# Mutations in a minibinder against sirohydrochlorin cobaltochelatase

A phenylalanine, the only aromatic residue of the binding site, lay on a strand beside an alanine-rich helix and among several glutamates. This surface belonged to sirohydrochlorin cobaltochelatase from a Myxococcales bacterium, the target of an 88-residue minibinder. All structures and effects on binding were computed, and none was tested experimentally.

Target sequence: MVNEVVTEAPTRPALIIIDHGSRQQAANRLVVEVAAGVQARRPQQIVEHAHMEMASPTLGDAVLACRRQGAKKILILPYFLAPGLHTRETIPACVAQQAARHPDLEFEIGEPLGVHDKLIDVLLERANFPCDSTANGPAPKAKKV

Starting binder sequence: GLELYRIVKEGLKHLPKKQRRRARAYEEVLILAENEEELAAIARVVLLAILPKEIREKYRPKIRAIKNAKDIIKLAKEIGENEKKRGV

Co-folded model of the target and the binder:
């Protein structure tokens, strides 16, 4: 009898992309669209979104959704630009509460977006196509003074 | 409860001063633990959150293996001892 030594790659965690939340519903749709984009790139992974405050789903709601889909590991991804009180203290405290309520689940918290070459690329793209919110892929505009 | 929290608080005192200070933000959550399984789950999240990246990655397997208060204390002592030698 060969032991159960696992030779499989580690199972990818469920992802919960979390933002602060807003009373303005248009702002809350942003993280939904981000999560959908992540899901499209990872069709076999569980991907959920959550808001820390002021909107549903809450972190607790998203954890339950991941659990219902069979998740055993959950990675919380803060959709925040910079480290701050929320990312260093509030989000981890909320996640720790969920870990206490679900001790059979494994939780981890990713880094905020921070400084990243891909974010710099986005800024440069915006510099090349300023104020073109209706674009389907427009040509660069000449800069005015 | 308070009894489990006191055990963890004593363990966390072995961490470097900066990490001890950061751990204080989780006091209310740690008090909520009603048994060692819940305490371990909270401690795994807290340790991953408060440790600098290099230290976190070095100890990640041991953090994930935490199952009770003794594991928390043992690991906090190990981290505190090793990081004191490095001046971190």
């Amino acid at each position: 009898m060969v032991n159960e030594v696992v030779t499989e790659a580690p199972t990818r965690p469920a992802l919960i992309i979390i933002d602060h939340g807003s009373r303005q519903q248009a702002a809350n749709r942003l993280v939904v669209e981000v999560a959908a984009g992540v899901q499209a790139r990872r069709p076999q992974q569980i991907v959920e979104h959550a808001h820390m405050e002021m909107a549903s789903p809450t972190l607790g709601d998203a954890v339950l959704a991941c659990r219902r889909q069979g998740a055993k590991k959950i990675l919380i991804l803060p959709y925040f630009l910079a480290p701050g009180l929320h990312t260093r203290e509030t989000i981890p405290a909320c996640v720790a509460q969920q870990a206490a309520r679900h001790p059979d689940l494994e939780f981890e918290i990713g880094e905020p977006l921070g400084v990243h070459d891909k974010l710099i690329d986005v800024l440069l793209e915006r510099a090349n196509f300023p104020c073109d919110s209706t674009a389907n892929g427009p040509a660069p505009k000449a800069k005015k003074v | 409860g308070l009894e489990l929290y006191r055990i963890v608080k004593e363990g966390l005192k072995h961490l470097p001063k900066k990490q001890r200070r950061r751990a204080r933000a989780y006091e209310e959550v740690l008090i909520l633990a009603e048994n060692e399984e819940e305490l371990a789950a909270i401690a795994r999240v807290v340790l991953l959150a408060i440790l600098p990246k290099e230290i976190r990655e070095k100890y990640r397997p041991k953090i994930r293996a935490i199952k009770n208060a003794k594991d928390i204390i043992k690991l906090a002592k190990e981290i505190g001892e090793n990081e004191k030698k490095r001046g971190v």

In the starting model, binder helices 2 and 3 covered the target helix from Arg88 to Ala100 and the loop residue Pro103. Arginines on binder helix 4 paired with the target's Glu106, Glu108 and Glu111. Every mutation was made in the binder, and each design was compared with the working design, the best one up to that point.

1. E38Y + V45Y + R64A gave far lower predicted affinity. Binder Val45 had packed against target Val95 and Ala96, Glu38 had rested on target Ala100, and Arg64 had paired with target Glu106 and Glu108. No reliable pose emerged, but a tyrosine may have been too bulky for position 45, and alanine could not replace the salt bridges.

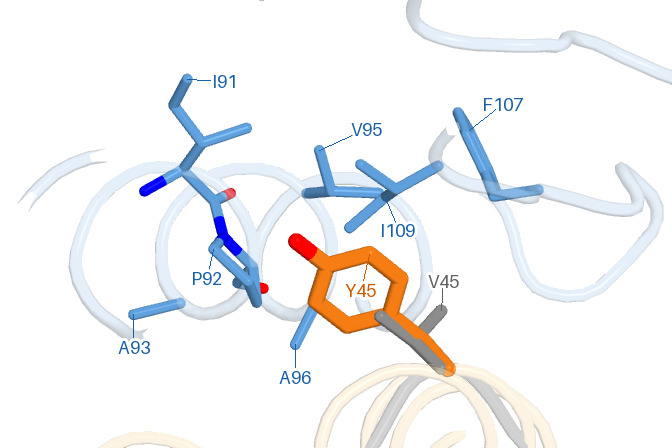
V45Y laid onto the earlier design's pose near target Pro92, Val95, Ala96 and Phe107, with the old side chain gray, the new one orange and target residues blue. Dashes in these pictures mark polar contacts in a single prediction; the description keeps to bonds found in a majority of the models.

2. With V45D + A49I, predicted affinity fell sharply. The model could not place this binder with confidence. Aspartate would have brought a charge against the nonpolar Val95 and Ala96 of the target, while isoleucine may have crowded target Pro92, where the small binder Ala49 had sat.

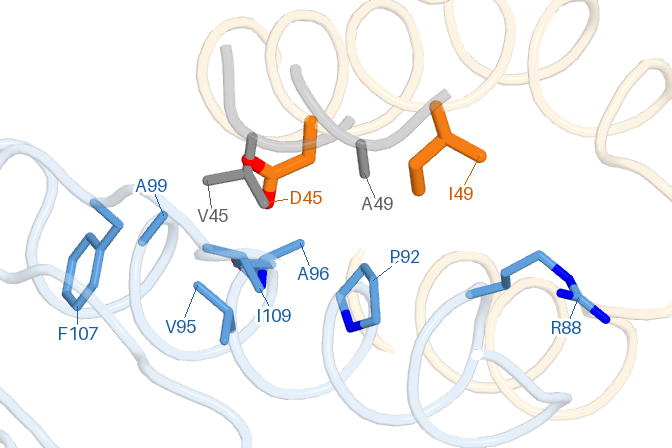
V45D + A49I laid onto the earlier design's pose near target Pro92, Val95 and Ala96.

3. V45N + L48F + R64M also had much lower predicted affinity. Its pose was uncertain. Asparagine is close to valine in size but polar, and so probably suited target Val95 and Ala96 poorly. The design also gave up the charge of binder Arg64 and put a ring at position 48, where leucine had only grazed target Phe107 and Glu108.

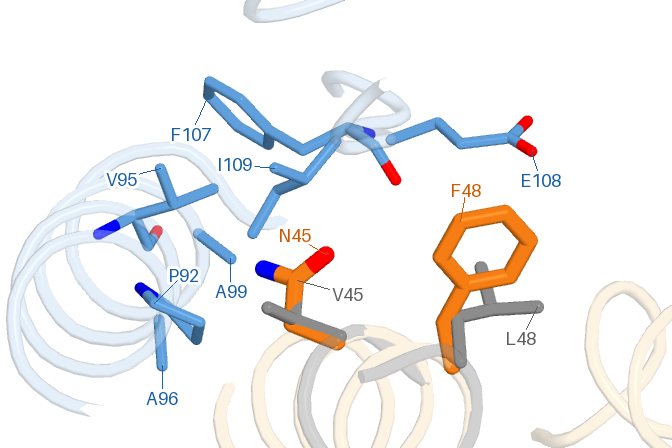
V45N + L48F laid onto the earlier design's pose near target Val95, Ala96, Phe107 and Glu108.

4. E37G + E38L lowered predicted affinity greatly. The two binder glutamates had packed against target Pro103 and Ala100, respectively, and no dependable arrangement was found without them. Glycine offers no side chain for packing and tends to loosen helices, although the leucine could also have been responsible.

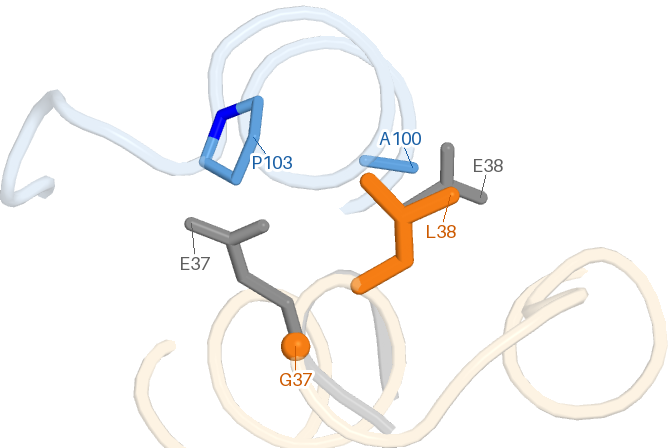
E37G + E38L beside target Ala100 and Pro103.

5. For A41L + R56K + R64N, predicted affinity was far lower. Binder Ala41 had fitted against target Ala99 and Pro103, perhaps leaving too little room for leucine. Lysine retained the charge that had faced target Glu111, whereas asparagine removed the one facing Glu106 and Glu108. The docking was too uncertain to show the new contacts.

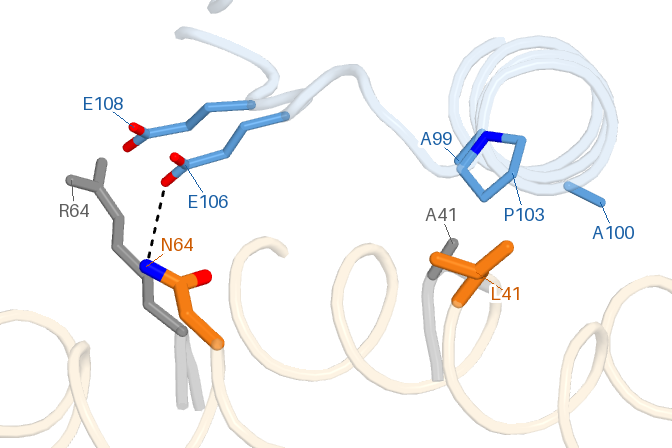
A41L + R64N near target Ala99, Pro103, Glu106 and Glu108.

6. E38F + A41V brought a steep drop in predicted affinity. Both mutations added nonpolar bulk opposite target Ala99, Ala100 and Pro103, and the binder had no convincing placement. Valine branches next to the backbone and favors helices less than alanine, so either crowding or a weakened helix was plausible.

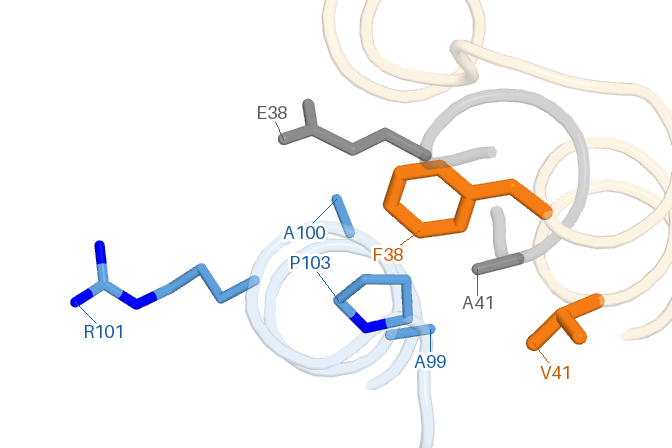
E38F + A41V near target Ala99, Ala100 and Pro103.

7. Predicted affinity was much lower after V29S + V45R + R60P. No trustworthy complex was obtained, and each mutation had a possible cost. Serine shrank the side chain that had covered target Ala93, Ala96 and Gln97, and arginine put a long, charged group at the nonpolar position 45. Proline removed a salt bridge to target Glu108 and could have distorted binder helix 4.

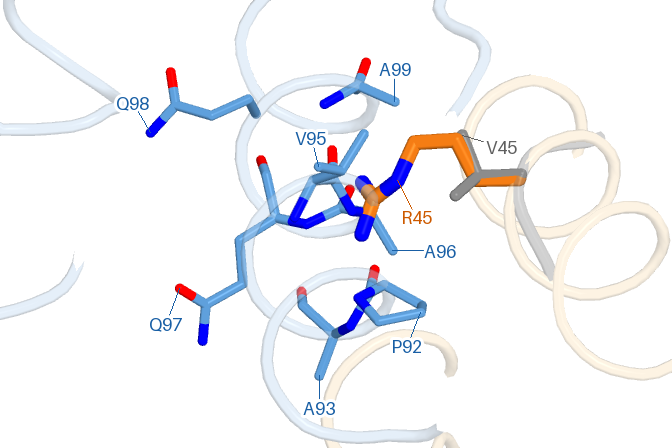
V45R laid onto the earlier design's pose near target Pro92, Val95 and Ala96.

8. L32F + E38D + R56S likewise fell far below the working design in predicted affinity. Binder Leu32 had only brushed target Gln97. The shorter aspartate may not have reached target Ala100, and serine could not form the salt bridge to target Glu111. With the pose unresolved, the cause remained open, and the starting sequence stayed the working design.

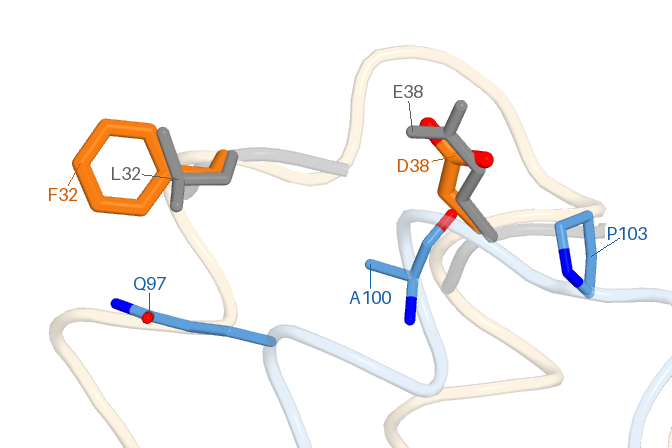
L32F + E38D near target Gln97, Ala100 and Pro103.

9. E38Q + V45I + L48K gave higher predicted affinity. Binder Lys48 formed a hydrogen bond to the backbone of target Phe107 and a salt bridge with Glu108, residues that leucine had hardly reached. Ile45 kept the packing on target Val95 and Ala96 and extended it to Pro92 and Phe107. Gln38 stayed on target Ala100 while removing a negative charge near an acidic surface, and binder Val29 lost contact with target Ala93. Any of the three mutations could have contributed, and all were carried into the new working design.

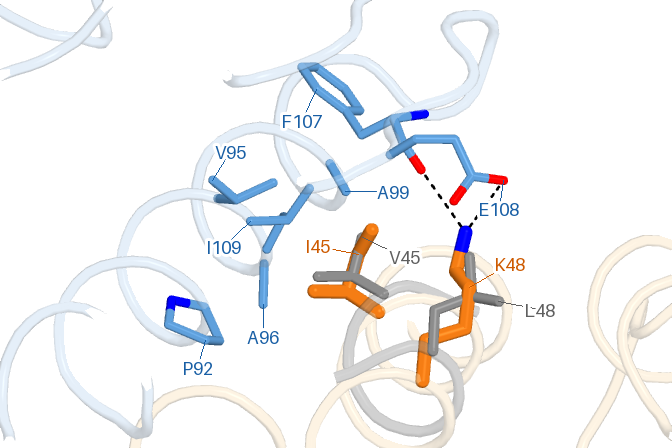
V45I + L48K near target Pro92, Val95, Ala96, Phe107 and Glu108.

10. A41I + R44D + R64M reduced predicted affinity substantially. Binder Ile41 still packed against target Ala99 and Pro103, but Glu37 lost target Pro103, Ile42 lost Ala96 and Ile45 lost Phe107, suggesting that helix 3 had been nudged away. Neither Asp44 nor Met64 held a stable contact. Binder Arg44 had been marginal, and replacing Arg64 removed both a likely repulsion from target Lys73 and a salt bridge with Glu106.

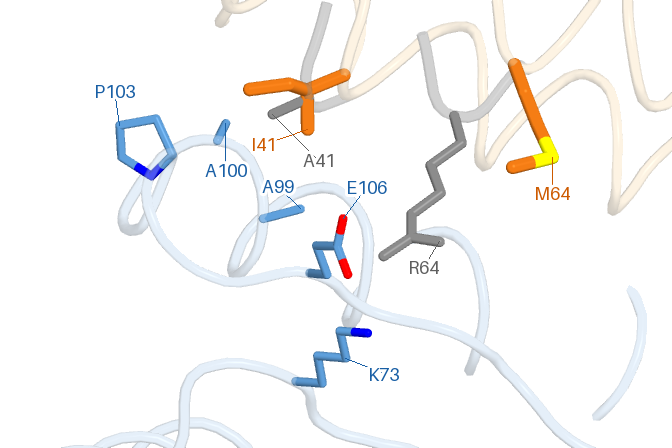
A41I + R64M near target Lys73, Ala99, Pro103 and Glu106.

11. Y26F + R56Y left predicted affinity about the same, and the working design was retained. Binder Phe26 lost the tyrosine's hydrogen bond to the backbone of target Arg88 but packed against Glu89 as well as Pro92 and Ala93. Tyr56 gave up the salt bridge with target Glu111 and only skimmed Glu108. The hydrogen bond from binder Lys48 moved from the backbone of target Phe107 to that of Ile109. The lost interactions were apparently dispensable or offset.

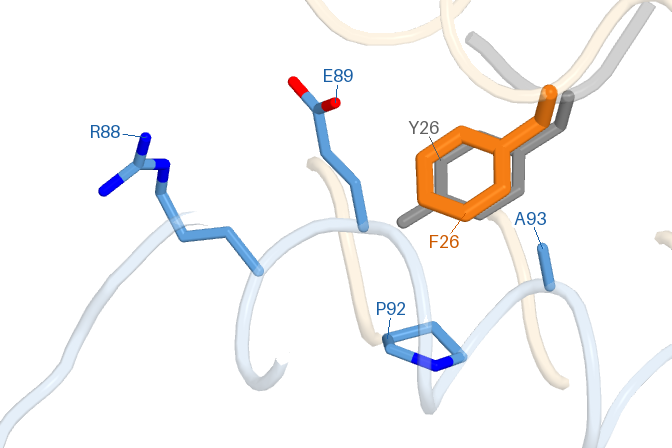
Y26F beside target Arg88, Glu89, Pro92 and Ala93.

12. Predicted affinity rose with V29N + I45V, which became the working design. Binder Asn29 packed against target Ala93 and Ala96 and hydrogen-bonded to the Ala93 backbone, whereas valine had lain on Ala96 and Gln97. The restored Val45 kept target Val95 and Ala96 but no longer reached Pro92 or Phe107. The new hydrogen bond may have helped, and the wider reach of isoleucine was evidently not required.

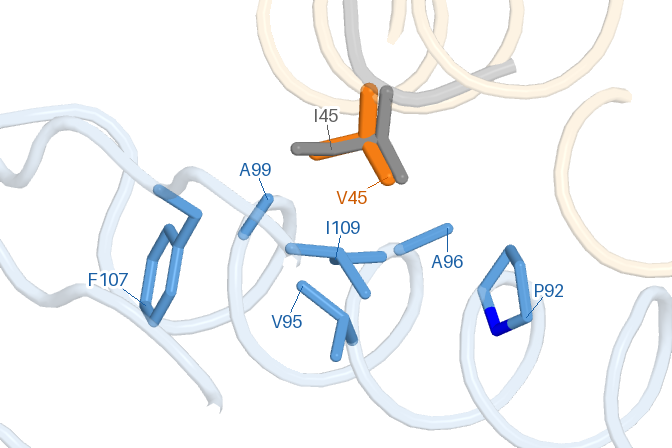
I45V near target Pro92, Val95, Ala96 and Phe107.

13. Y26F + E37D + A41N made little difference to predicted affinity and was not adopted. Binder Asn41 kept the packing on target Ala99 and Pro103 and hydrogen-bonded to the backbones of Ala99, His102 and Leu105. These bonds may explain why it was accommodated where larger nonpolar residues had appeared only in poorer designs. Binder Gln38 gained a hydrogen bond to the target Ala100 backbone and packing on Pro103, from which the shorter Asp37 largely withdrew. Binder Phe26 again added contact with target Glu89.

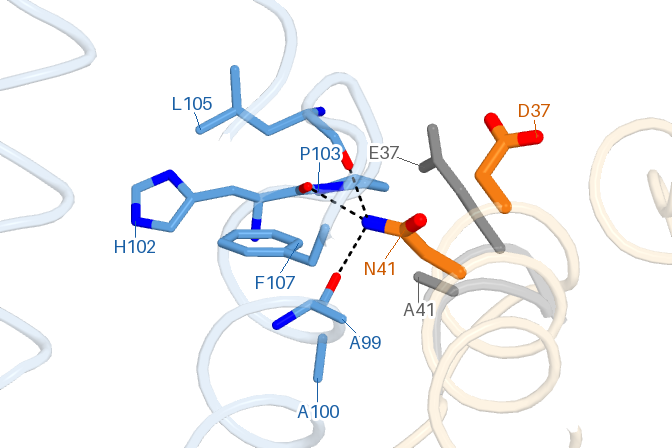
E37D + A41N near target Ala99, His102, Pro103 and Leu105.

14. Y26H + R44Y + R60N produced far lower predicted affinity. The binding mode was poorly defined. Histidine placed a smaller, more polar ring where binder Tyr26 had covered target Pro92 and Ala93, and asparagine removed the charge paired with target Glu108. Binder Arg44 had scarcely met target Pro103, so its contacts said little about that mutation.

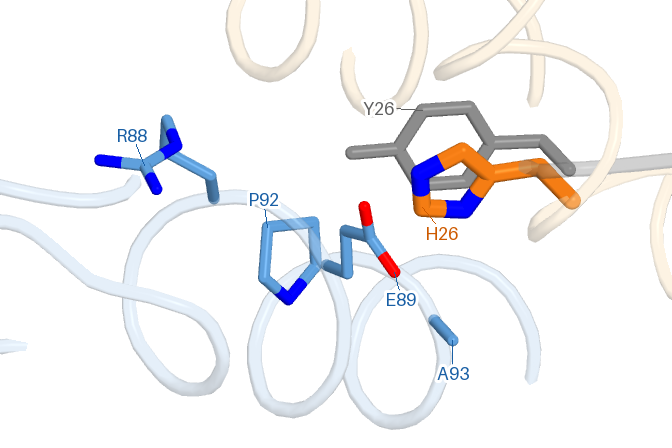
Y26H beside target Arg88, Glu89, Pro92 and Ala93.

15. A large fall in predicted affinity followed V46G + K48M + R60W. None of the new residues kept a persistent target contact. Binder Lys48 and Arg60 both lost their salt bridges to target Glu108, and the hydrogen bond to Phe107 disappeared. Target Ala96 gained contact with binder Tyr26 but lost it with Asn29. Leaving Glu108 without these partners was a plausible cause, as was putting glycine within helix 3, although binder Val46 had made little contact itself.

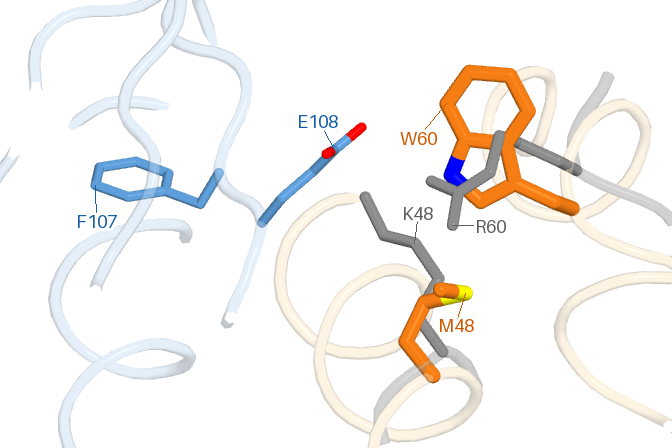
K48M + R60W near target Phe107 and Glu108.

16. N29D + A41P had much lower predicted affinity. The model did not settle on a pose. Aspartate lacks the amide with which binder Asn29 presumably donated a hydrogen bond to the target Ala93 backbone. Proline could also have kinked binder helix 3 where it met target Ala99 and Pro103.

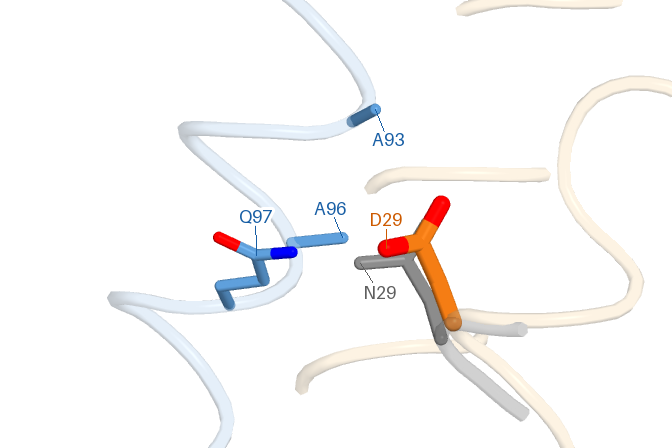
N29D near target Ala93, Ala96 and Gln97.

17. Y26F + N29V + L30F raised predicted affinity and became the working design. Binder Phe26 covered target Glu89, Pro92 and Ala93, while Val29 gave up the hydrogen bond to Ala93 and returned to Ala96 and Gln97. Binder Leu32 gained packing on target Gln97, but position 30 had no lasting target contact before or after. Y26F had already appeared in two designs without a net gain, so the contacts did not fully explain the result. Phe30 may have acted indirectly on the seating of helix 2.

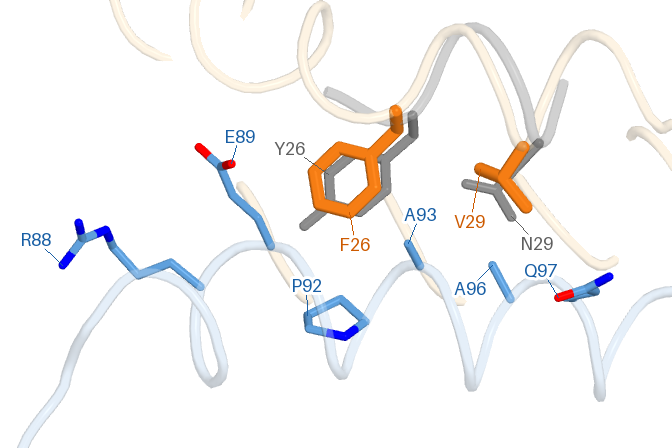
Y26F + N29V near target Glu89, Pro92, Ala93, Ala96 and Gln97.

18. With F26E + I42V + R60H, predicted affinity was far lower. Binder Glu26 made only glancing contact with target Glu89 and Ala93, replacing a broad ring with a charge that Glu89 could repel. Binder Ala25 also lost Glu89, and the smaller Val42 kept target Ala100 but lost Ala96. His60 made a hydrogen bond to target Glu108 in place of the salt bridge. Contacts thus thinned on helices 2, 3 and 4 alike.

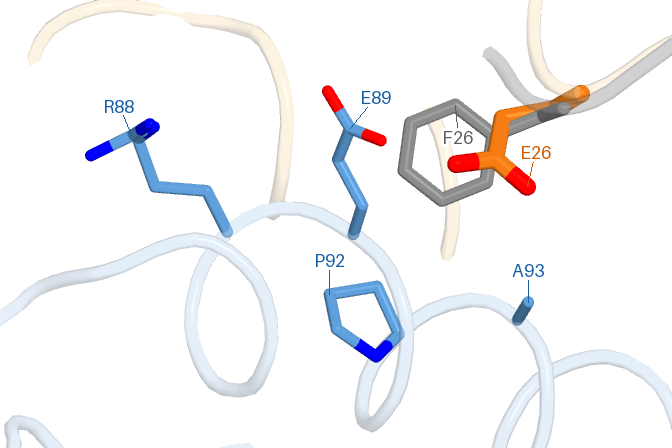
F26E beside target Arg88, Glu89, Pro92 and Ala93.

19. H14Q + E37R + K48L left predicted affinity essentially unchanged and was not kept. Binder position 14 made no sustained target contact, and Arg37 packed against target Pro103 as glutamate had. Leu48 lost the hydrogen bond to target Phe107 and the salt bridge with Glu108, but binder Arg64 gained a salt bridge with Glu108. This may have compensated, and it suggested that Lys48 was replaceable while other positive residues served that glutamate.

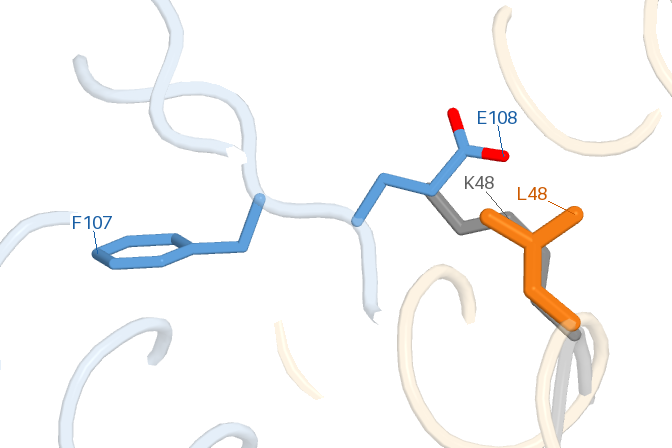
K48L beside target Phe107 and Glu108.

Design 17 was the best overall, with a confidently modeled interface and far higher predicted affinity than the start. It differed from the starting binder by Y26F + L30F + E38Q + L48K.

Final binder sequence: GLELYRIVKEGLKHLPKKQRRRARAFEEVFILAENEEQLAAIARVVLKAILPKEIREKYRPKIRAIKNAKDIIKLAKEIGENEKKRGV

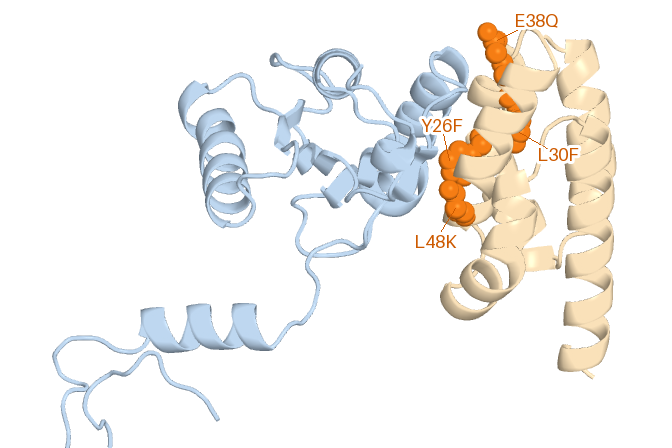
The final complex, with the target pale blue, the binder pale orange and the side chains that differ from the start shown as orange spheres.

Because mutations were always combined, the preferences of this target were inferred from patterns across designs. Against the target helix, the predictions favored compact nonpolar side chains: valine or isoleucine at binder position 45 on Val95 and Ala96, Ile42 on Ala96 and Ala100, and Ala49 on Pro92. They favored phenylalanine or tyrosine at position 26, over target Pro92 and Ala93, and valine or asparagine at position 29. Near target Ala99, Ala100 and Pro103, the favored binder residues were Gln38 and Ala41, with asparagine tolerated at 41.

Along the target strand, the predictions favored positive charge, with binder Arg60 and Lys48 facing Glu108 and Arg64 facing Glu106. Lys48 and Arg56 could each be replaced in some combination, and position 37 accepted either charge. Every design that replaced Arg60 or Arg64 had far lower predicted affinity, though each carried other suspect mutations. The predictions also weighed against polar, charged or aromatic residues at 45, larger nonpolar residues at 38 or 41, histidine or glutamate at 26, and glycine or proline in the interface helices.